Side-chain replacements in a minibinder against lumazine synthase

A phenylalanine on a target helix stood out in a site otherwise rich in glutamates and bordered by a glycine-rich loop. The target was bacterial 6,7-dimethyl-8-ribityllumazine synthase, an enzyme of riboflavin biosynthesis, and the binder was a 65-residue miniprotein. All structures and binding outcomes described here were computed, and none was measured.

Target sequence: MSSADKNLSSYSGEIPNLSSRVFGIVVAEWNEEITEPLYEGAVEVLLKHGIPKANIIRTNVPGTFELSLGAQWLAMKKGVDAVICLGCVIQGETRHFDFICNAVSIGITEVNLKFNKPVIFGVLTTDNKEQAFDRAGGKHGNKGDEAAITALKMLAQTI

Starting binder sequence: VVSEKGMERLRRTAARREEKYRVKAPPAETVTDDFLPSGGLAPQARARDGLYWLVLMLKKYEAAQ

This is the structural model for those sequences.
Amino acid sequence: MSSADKNLSSYSGEIPNLSSRVFGIVVAEWNEEITEPLYEGAVEVLLKHGIPKANIIRTNVPGTFELSLGAQWLAMKKGVDAVICLGCVIQGETRHFDFICNAVSIGITEVNLKFNKPVIFGVLTTDNKEQAFDRAGGKHGNKGDEAAITALKMLAQTI
Amino acid sequence: VVSEKGMERLRRTAARREEKYRVKAPPAETVTDDFLPSGGLAPQARARDGLYWLVLMLKKYEAAQ
């Protein structure tokens, strides 16, 4: 098997068996027409990599600002190995775009470090909804798929 | 290019929102980017806006195939 094939397109072949690992997914309800496709993408990636559905725990929070506390609730559970945060912030939909984006970025980082667990930033921050749809399964891929791959890679790290 | 799997996810999201909020997606022929929703904060109003966007994006992606 060539190294290029291993690294570029086939993470399922290169990621160690993680089937016993447990994933929390925190989904923001604000912009759920975008965050639900993100969630489906993340779940499908985890299932493809051998994670049983029973090992995927979902929690909803009202909006992207609440993702950090939702992530903490899941990360503090001894049996949860990684958390994926899914949200969407559209500029002009809220007067506080930069504030929300900064707050959630810092908050998620803090949960990572506090609990020493992967807590993945799967948050779209776009100028408009079309750009968000394009990255939630549209023409630019799915941020939820990417977030799940990142969670798997973080758990696969040898320390 | 949007995969058929990606299109199916968007259709499924639309169907779940119709059921959850008891609202109907607008007919595709009435949906254009000339009349983007600016609805209120009430849950059903937000659900209708989301369905409008889902139909709009499905139309755009289907046209690009």
């Amino acid at each position: 098997m060539s190294s290029a094939d291993k690294n570029l397109s086939s993470y399922s072949g290169e990621i160690p068996n993680l089937s016993s690992r447990v994933f929390g997914i925190v989904v923001a309800e604000w912009n759920e027409e975008i965050t639900e496709p993100l969630y489906e993408g993340a779940v499908e990636v985890l299932l493809k990599h051998g994670i049983p559905k029973a090992n995927i725990i979902r929690t909803n929070v009202p909006g992207t600002f609440e993702l950090s506390l939702g992530a903490q609730w899941l990360a503090m559970k001894k049996g949860v190995d990684a958390v994926i945060c899914l949200g969407c912030v559209i500029q002009g939909e809220t007067r506080h775009f930069d504030f929300i984006c900064n707050a959630v970025s810092i908050g998620i980082t803090e949960v990572n470090l506090k609990f020493n667990k992967p807590v993945i930033f799967g948050v779209l921050t776009t100028d408009n909804k079309e750009q968000a749809f394009d990255r939630a399964g549209g023409k630019h891929g799915n941020k939820g798929d990417e977030a799940a791959i990142t969670a798997l890679k973080m758990l696969a790290q040898t320390i | 290019v949007v995969s058929e799997k990606g299109m199916e996810r968007l259709r499924r999201t639309a169907a779940r929102r119709e059921e959850k909020y008891r609202v109907k997606a607008p007919p595709a022929e009435t949906v254009t980017d000339d009349f983007l929703p600016s609805g209120g904060l009430a849950p059903q109003a937000r659900a209708r806006d989301g369905l409008y966007w889902l139909v709009l994006m499905l139309k755009k992606y289907e046209a690009a195939q």

The binder's first helix faced target residues E32 to E44, largely through arginines and lysines. Its second helix lay against target K129 to D134, a stretch that included the phenylalanine, F133. Each round altered the best design so far, the incumbent, and was compared with it.

(1) Y61N was predicted to be strongly affinity-reducing. On the second helix, Y61 had hydrogen-bonded to target D134 and the backbone of F133 and D134, and packed against G138. Asparagine can also form hydrogen bonds, but probably lacked the reach and ring surface needed here. The variant could not be placed reliably on the target, and the starting design remained the incumbent.

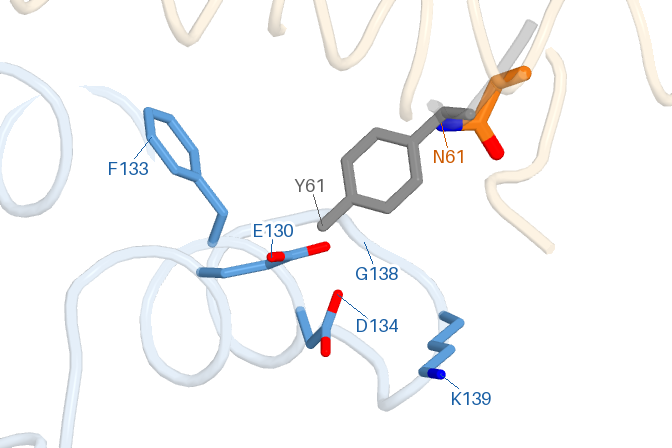
Binder replacement Y61N near target F133, D134 and G138, with the old side chain gray, the new one orange and target residues blue. Throughout, dashed lines are the polar contacts of just the one model drawn; the discussion ignores those that don't recur across predictions.

(2) Once R16F and W53H were in the sequence, predicted affinity was far lower. R16, on the first helix, had formed a salt bridge with target E40, while W53, on the second, had covered K129, E130 and F133. Losing either the charge or the broad ring could have mattered, but no dependable complex emerged and the effects could not be separated.

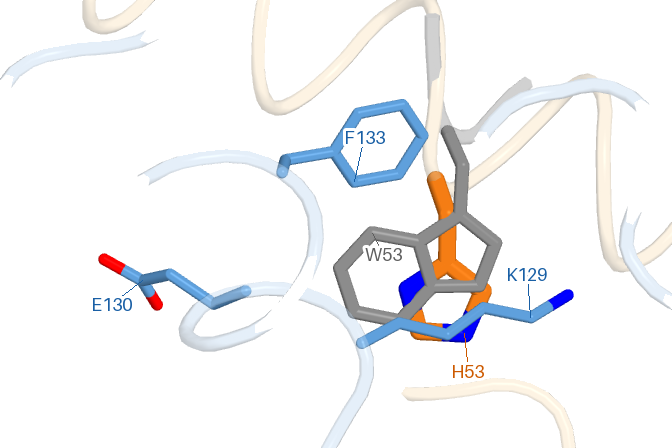
W53H beside target K129, E130 and F133.

(3) In silico, the affinity of the R17W and Y61V variant declined steeply relative to the incumbent. R17, on the first helix, had packed against and formed salt bridges with target E32 and E33. Tryptophan brought uncharged bulk there, and valine could not reproduce the side-chain hydrogen bonding of Y61. The binding mode was uncertain, and neither replacement could be singled out.

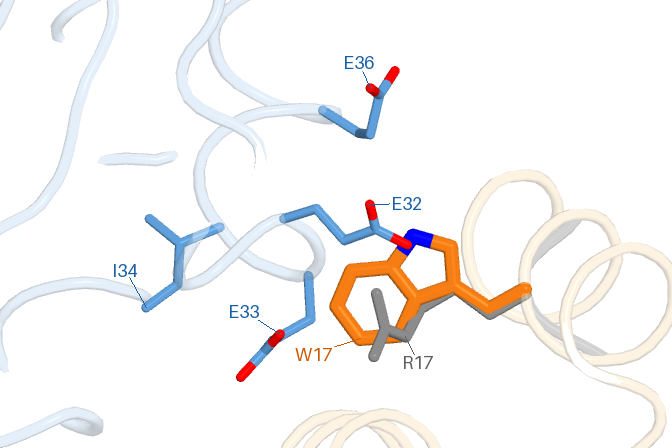
R17W near target E32, E33 and E36, with the variant laid onto the earlier design's pose.

(4) Once L10F and A64E were introduced, the design became a much tighter binder in the model. L10, on the first helix, had touched target P37 and F133; phenylalanine kept both and extended to A136, G137 and G138. Glycines leave the backbone exposed, which plausibly suited a flat ring. At the end of the second helix, E64 formed a salt bridge with target K139, where alanine had made no lasting contact. Binder Y21 lost its packing on E32, and Y61 its bond to the F133 backbone. Both replacements were carried forward, their individual shares unresolved.

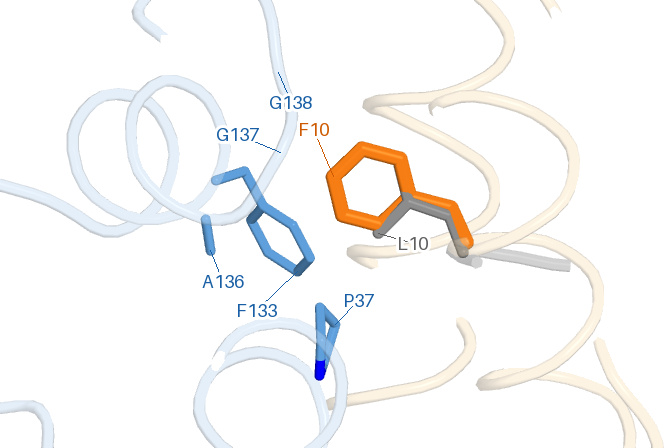
L10F among target P37, F133 and A136 to G138.

(5) The predicted affinity of the K5Y and M57Y variant sank far below the incumbent's. K5, early in the first helix, had paired with target E44, and M57, on the second, had packed against E130 and F133. The tyrosines removed a favorable charge and put a rigid ring in place of a flexible chain. Without a trustworthy model of the complex, either remained a possible cause.

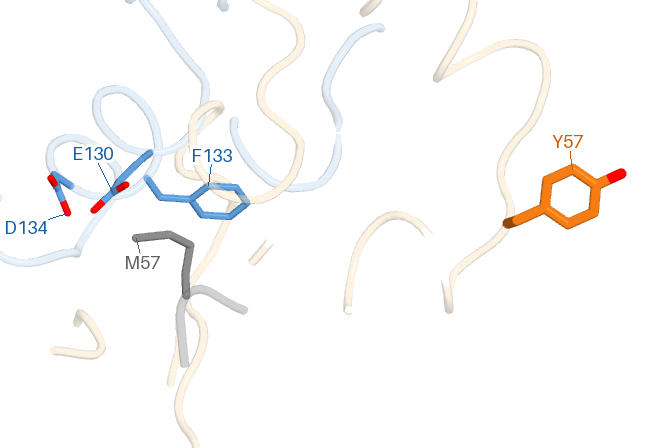
M57Y near target E130, F133 and D134, with the variant laid onto the earlier design's pose.

(6) With R9H and W53Y, the binder was predicted to hold the target less firmly. R9, on the first helix, had packed on target P37 and E40 and formed salt bridges with E40 and E44. Histidine, shorter and mostly neutral, touched both glutamates and hydrogen-bonded to E44, but made no salt bridge. Y53 retained K129 and F133 but lost E130, and binder K20 lost its pairing with E32. Weaker charge pairing and a smaller ring may both have contributed.

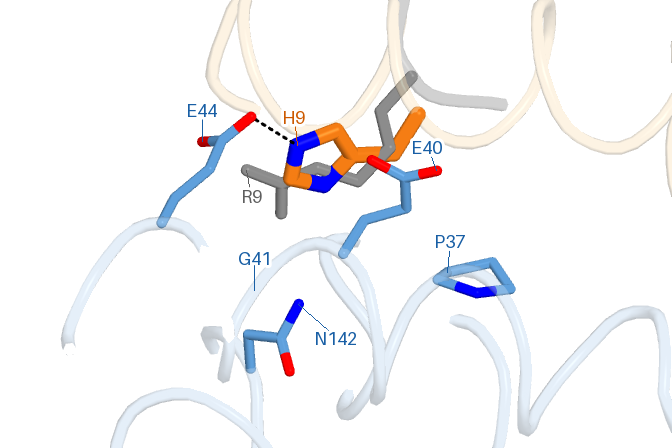
R9H beside target P37, E40 and E44.

(7) R17I was predicted to be affinity-enhancing. In the incumbent, arginine had formed a salt bridge with target E32 and packed on E33; isoleucine packed on both. Nearby, binder T13 gained contact with E33, R16 a salt bridge with E36, and Y21 renewed packing on E32. A compact hydrophobic side chain apparently suited the glutamates' aliphatic stems and let its neighbors settle, outweighing the lost charge. R17I joined L10F and A64E in the incumbent.

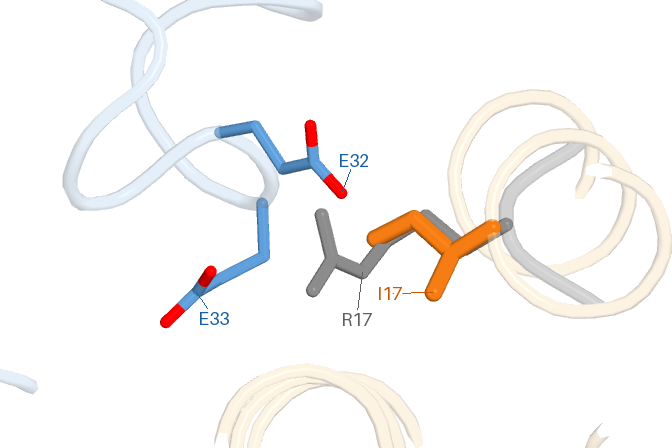
R17I beside target E32 and E33.

(8) Once T13Y and Y61R were in the sequence, computed affinity was much lower. The small T13, on the first helix, had sat against target E33 and P37, where tyrosine may have been too large. Arginine displaced a ring that had bonded to F133 and D134 and packed on G138 and K139, and brought a positive charge toward that lysine. These explanations stayed tentative because no reliable arrangement was found.

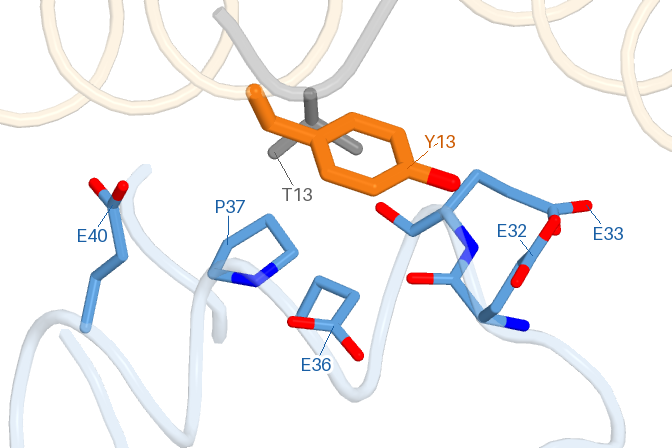
T13Y near target E33, E36 and P37.

(9) In silico, the Y61T variant's affinity declined relative to the incumbent. Threonine only grazed target F133, giving up the tyrosine's hydrogen bonds and its packing on G138 and K139. Binder W53 and K60 also lost contact with E130, and new contacts elsewhere, including a K20 salt bridge with target E29, did not compensate. As with asparagine, a short polar side chain seemed unable to span the distance.

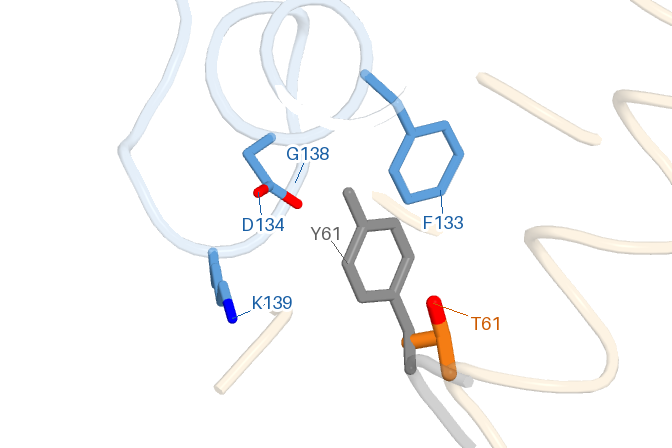
Y61T near target F133, D134, G138 and K139.

(10) Once V31L and M57Q were introduced, the design was expected to be a far weaker binder. Position 31, in a binder loop, made no sustained target contact with either side chain. Q57 kept the methionine's contact with target F133 but lost E130. Binder Y61 lost its bond to the D134 backbone, E64 parted from K139, and K5 approached the like-charged target K48. A polar amide beside F133 was the likelier cause, although V31L was never tested alone.

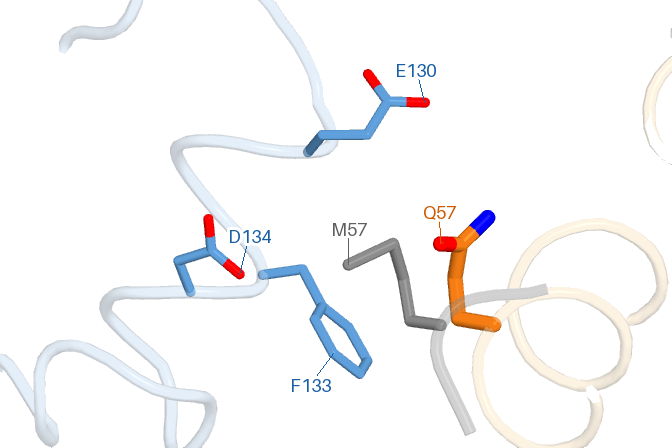
M57Q beside target E130, F133 and D134.

(11) The F10N variant's modelled affinity fell well below the incumbent's. Phenylalanine had spanned target P37, F133 and A136 to G138, whereas asparagine merely brushed P37 and A136. Binder W53 also lost E130, and a new salt bridge from R9 to target D145 did not make up the deficit. This single replacement suggested that broad nonpolar packing at position 10 was a mainstay of the interface.

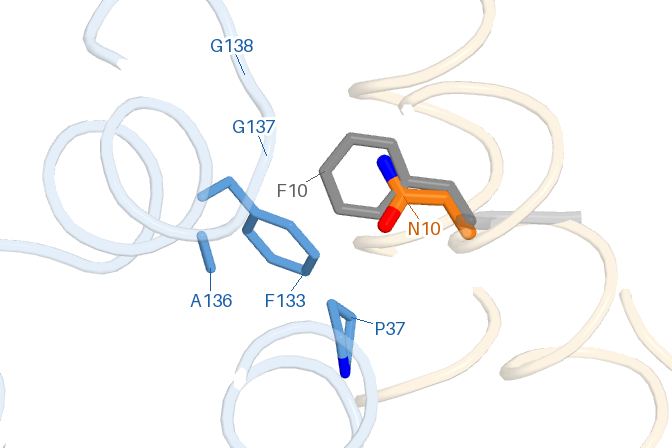
F10N among target P37, F133 and A136 to G138.

(12) With R9Y and Y21R, the binder held the target much less firmly in the prediction. Y9 packed on target P37, E40 and G41 and hydrogen-bonded to E44, but lacked the arginine's salt bridges. Y21, on the first helix, had packed on and hydrogen-bonded to E32; R21 found no steady partner, despite its complementary charge. Binder R46 also lost target W30, and E64 lost K139. The decline could not be assigned to one position.

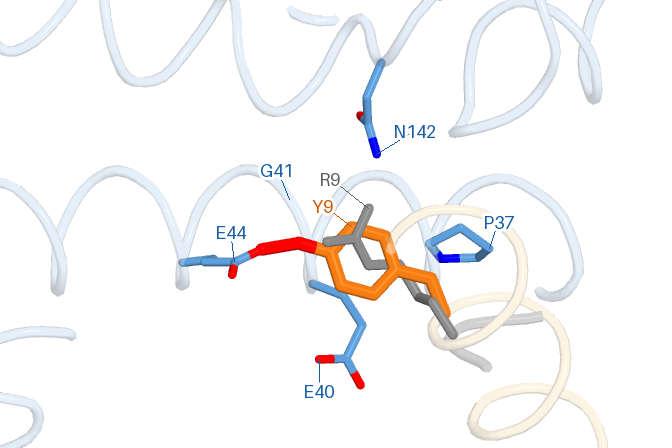
R9Y beside target P37, E40, G41 and E44.

(13) L54Y was predicted to be affinity-reducing. On the second helix, L54 had packed against target E33 and F133. Tyrosine kept both, reached P37 and hydrogen-bonded to the E33 backbone, while binder T13 shifted from E33 to E36. These richer contacts did not explain the result, although crowding or burial of the hydroxyl might have imposed a cost.

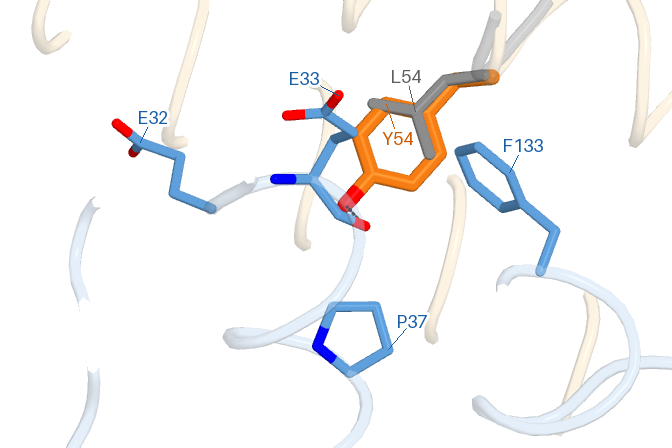
L54Y among target E33, P37 and F133.

(14) Once F10Y and T32D were in the sequence, expected affinity was lower. Y10 still packed on target P37, F133 and G137 and hydrogen-bonded to the backbone of F133, A136 and G138, but no longer packed on the latter two. Binder loop position 32 had no stable target contact before or after. E64 lost K139, and K5 neared K48. The new bonds may not have repaid the cost of burying a hydroxyl, though T32D could also have contributed.

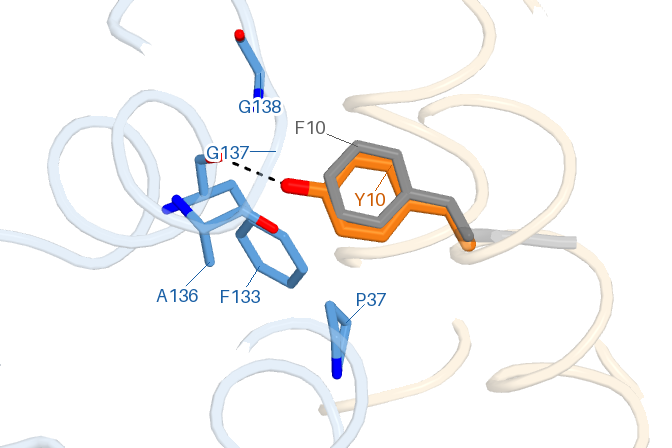
F10Y among target P37, F133 and A136 to G138.

(15) In silico, the affinity of the R9Q and L54Y variant declined sharply relative to the incumbent. Y54 made the same contacts as in round 13, while Q9 offered only a hydrogen bond to target E44 in place of the arginine's packing and salt bridges. Because L54Y alone had cost less, the comparison pointed to a further penalty from R9Q, consistent with a need for a long, positive side chain.

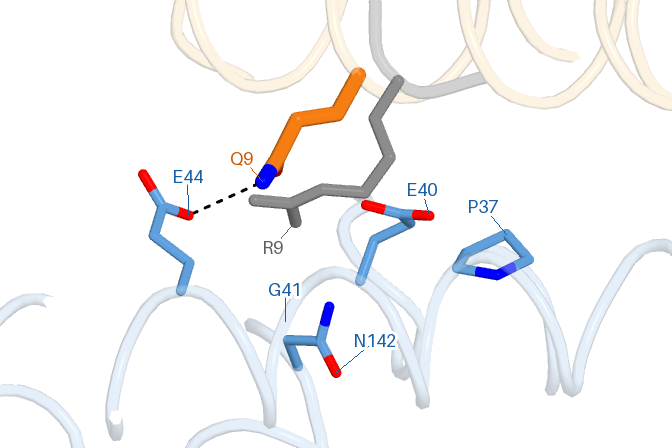
R9Q near target P37, E40 and E44.

(16) Once F10M and R46K were introduced, the design became a weaker binder by computation. Methionine retained only target F133 from the phenylalanine's footprint. On the second helix, K46 still packed on target W30 but lacked the arginine's hydrogen bond to N31. Binder W53 also lost E130. Both replacements preserved general chemical character, so shape probably mattered at one or both positions.

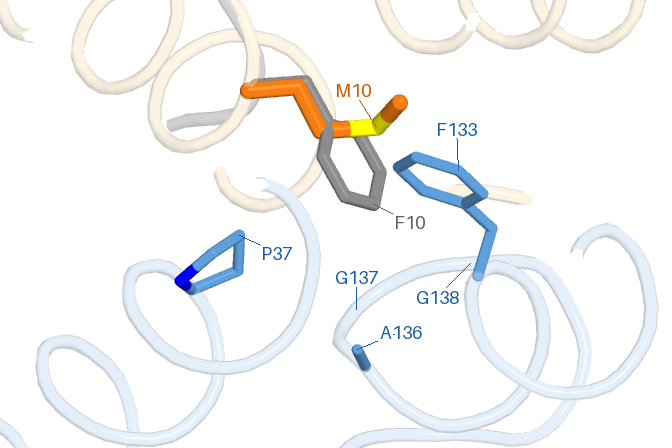
F10M among target P37, F133 and A136 to G138.

(17) The L41Y variant's predicted affinity stayed roughly level with the incumbent's. In a binder loop, leucine had made only glancing contact with target W30, and tyrosine packed against it. This added contact, perhaps too peripheral, brought no clear benefit, and the replacement was not retained.

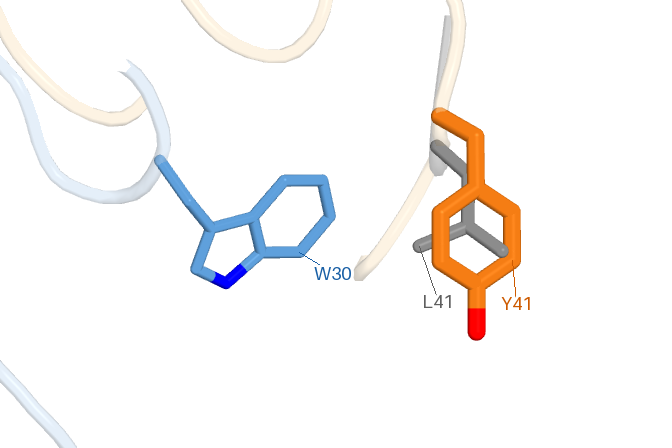
L41Y beside target W30.

The best design overall was that of round 7, carrying L10F, R17I and A64E. It was predicted to bind far better than the starting design, through a confidently modelled interface.

Final binder sequence: VVSEKGMERFRRTAARIEEKYRVKAPPAETVTDDFLPSGGLAPQARARDGLYWLVLMLKKYEAEQ

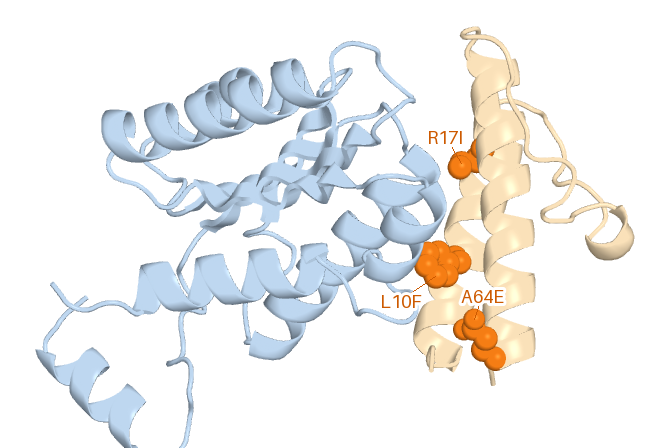
The whole final complex, with the target pale blue, the binder pale orange and side chains that differ from the start as orange spheres.

The predictions favored a nonpolar cluster around target F133, made of binder F10, W53, L54 and M57, with the F10 ring extending over P37 and the glycine-rich loop. Beside it, they favored the long, hydrogen-bonding Y61, reaching D134 and the nearby backbone. On the acidic face, the preferred arrangement had R9 pairing with E40 and E44, a compact hydrophobe at 17 against E32 and E33, and Y21 bonding to E32. Binder K5, R12, R16, K20 and K60 supplied further salt bridges, E64 paired with target K139, and R46 met W30 and N31, although none of these was tested alone. The predictions most clearly disfavored short polar side chains at 10 and 61 and tyrosine at 54. Less certainly, since the evidence came from paired replacements, they argued against removing the charge at 9, shrinking W53, changing M57 or adding bulk at 13 and 17.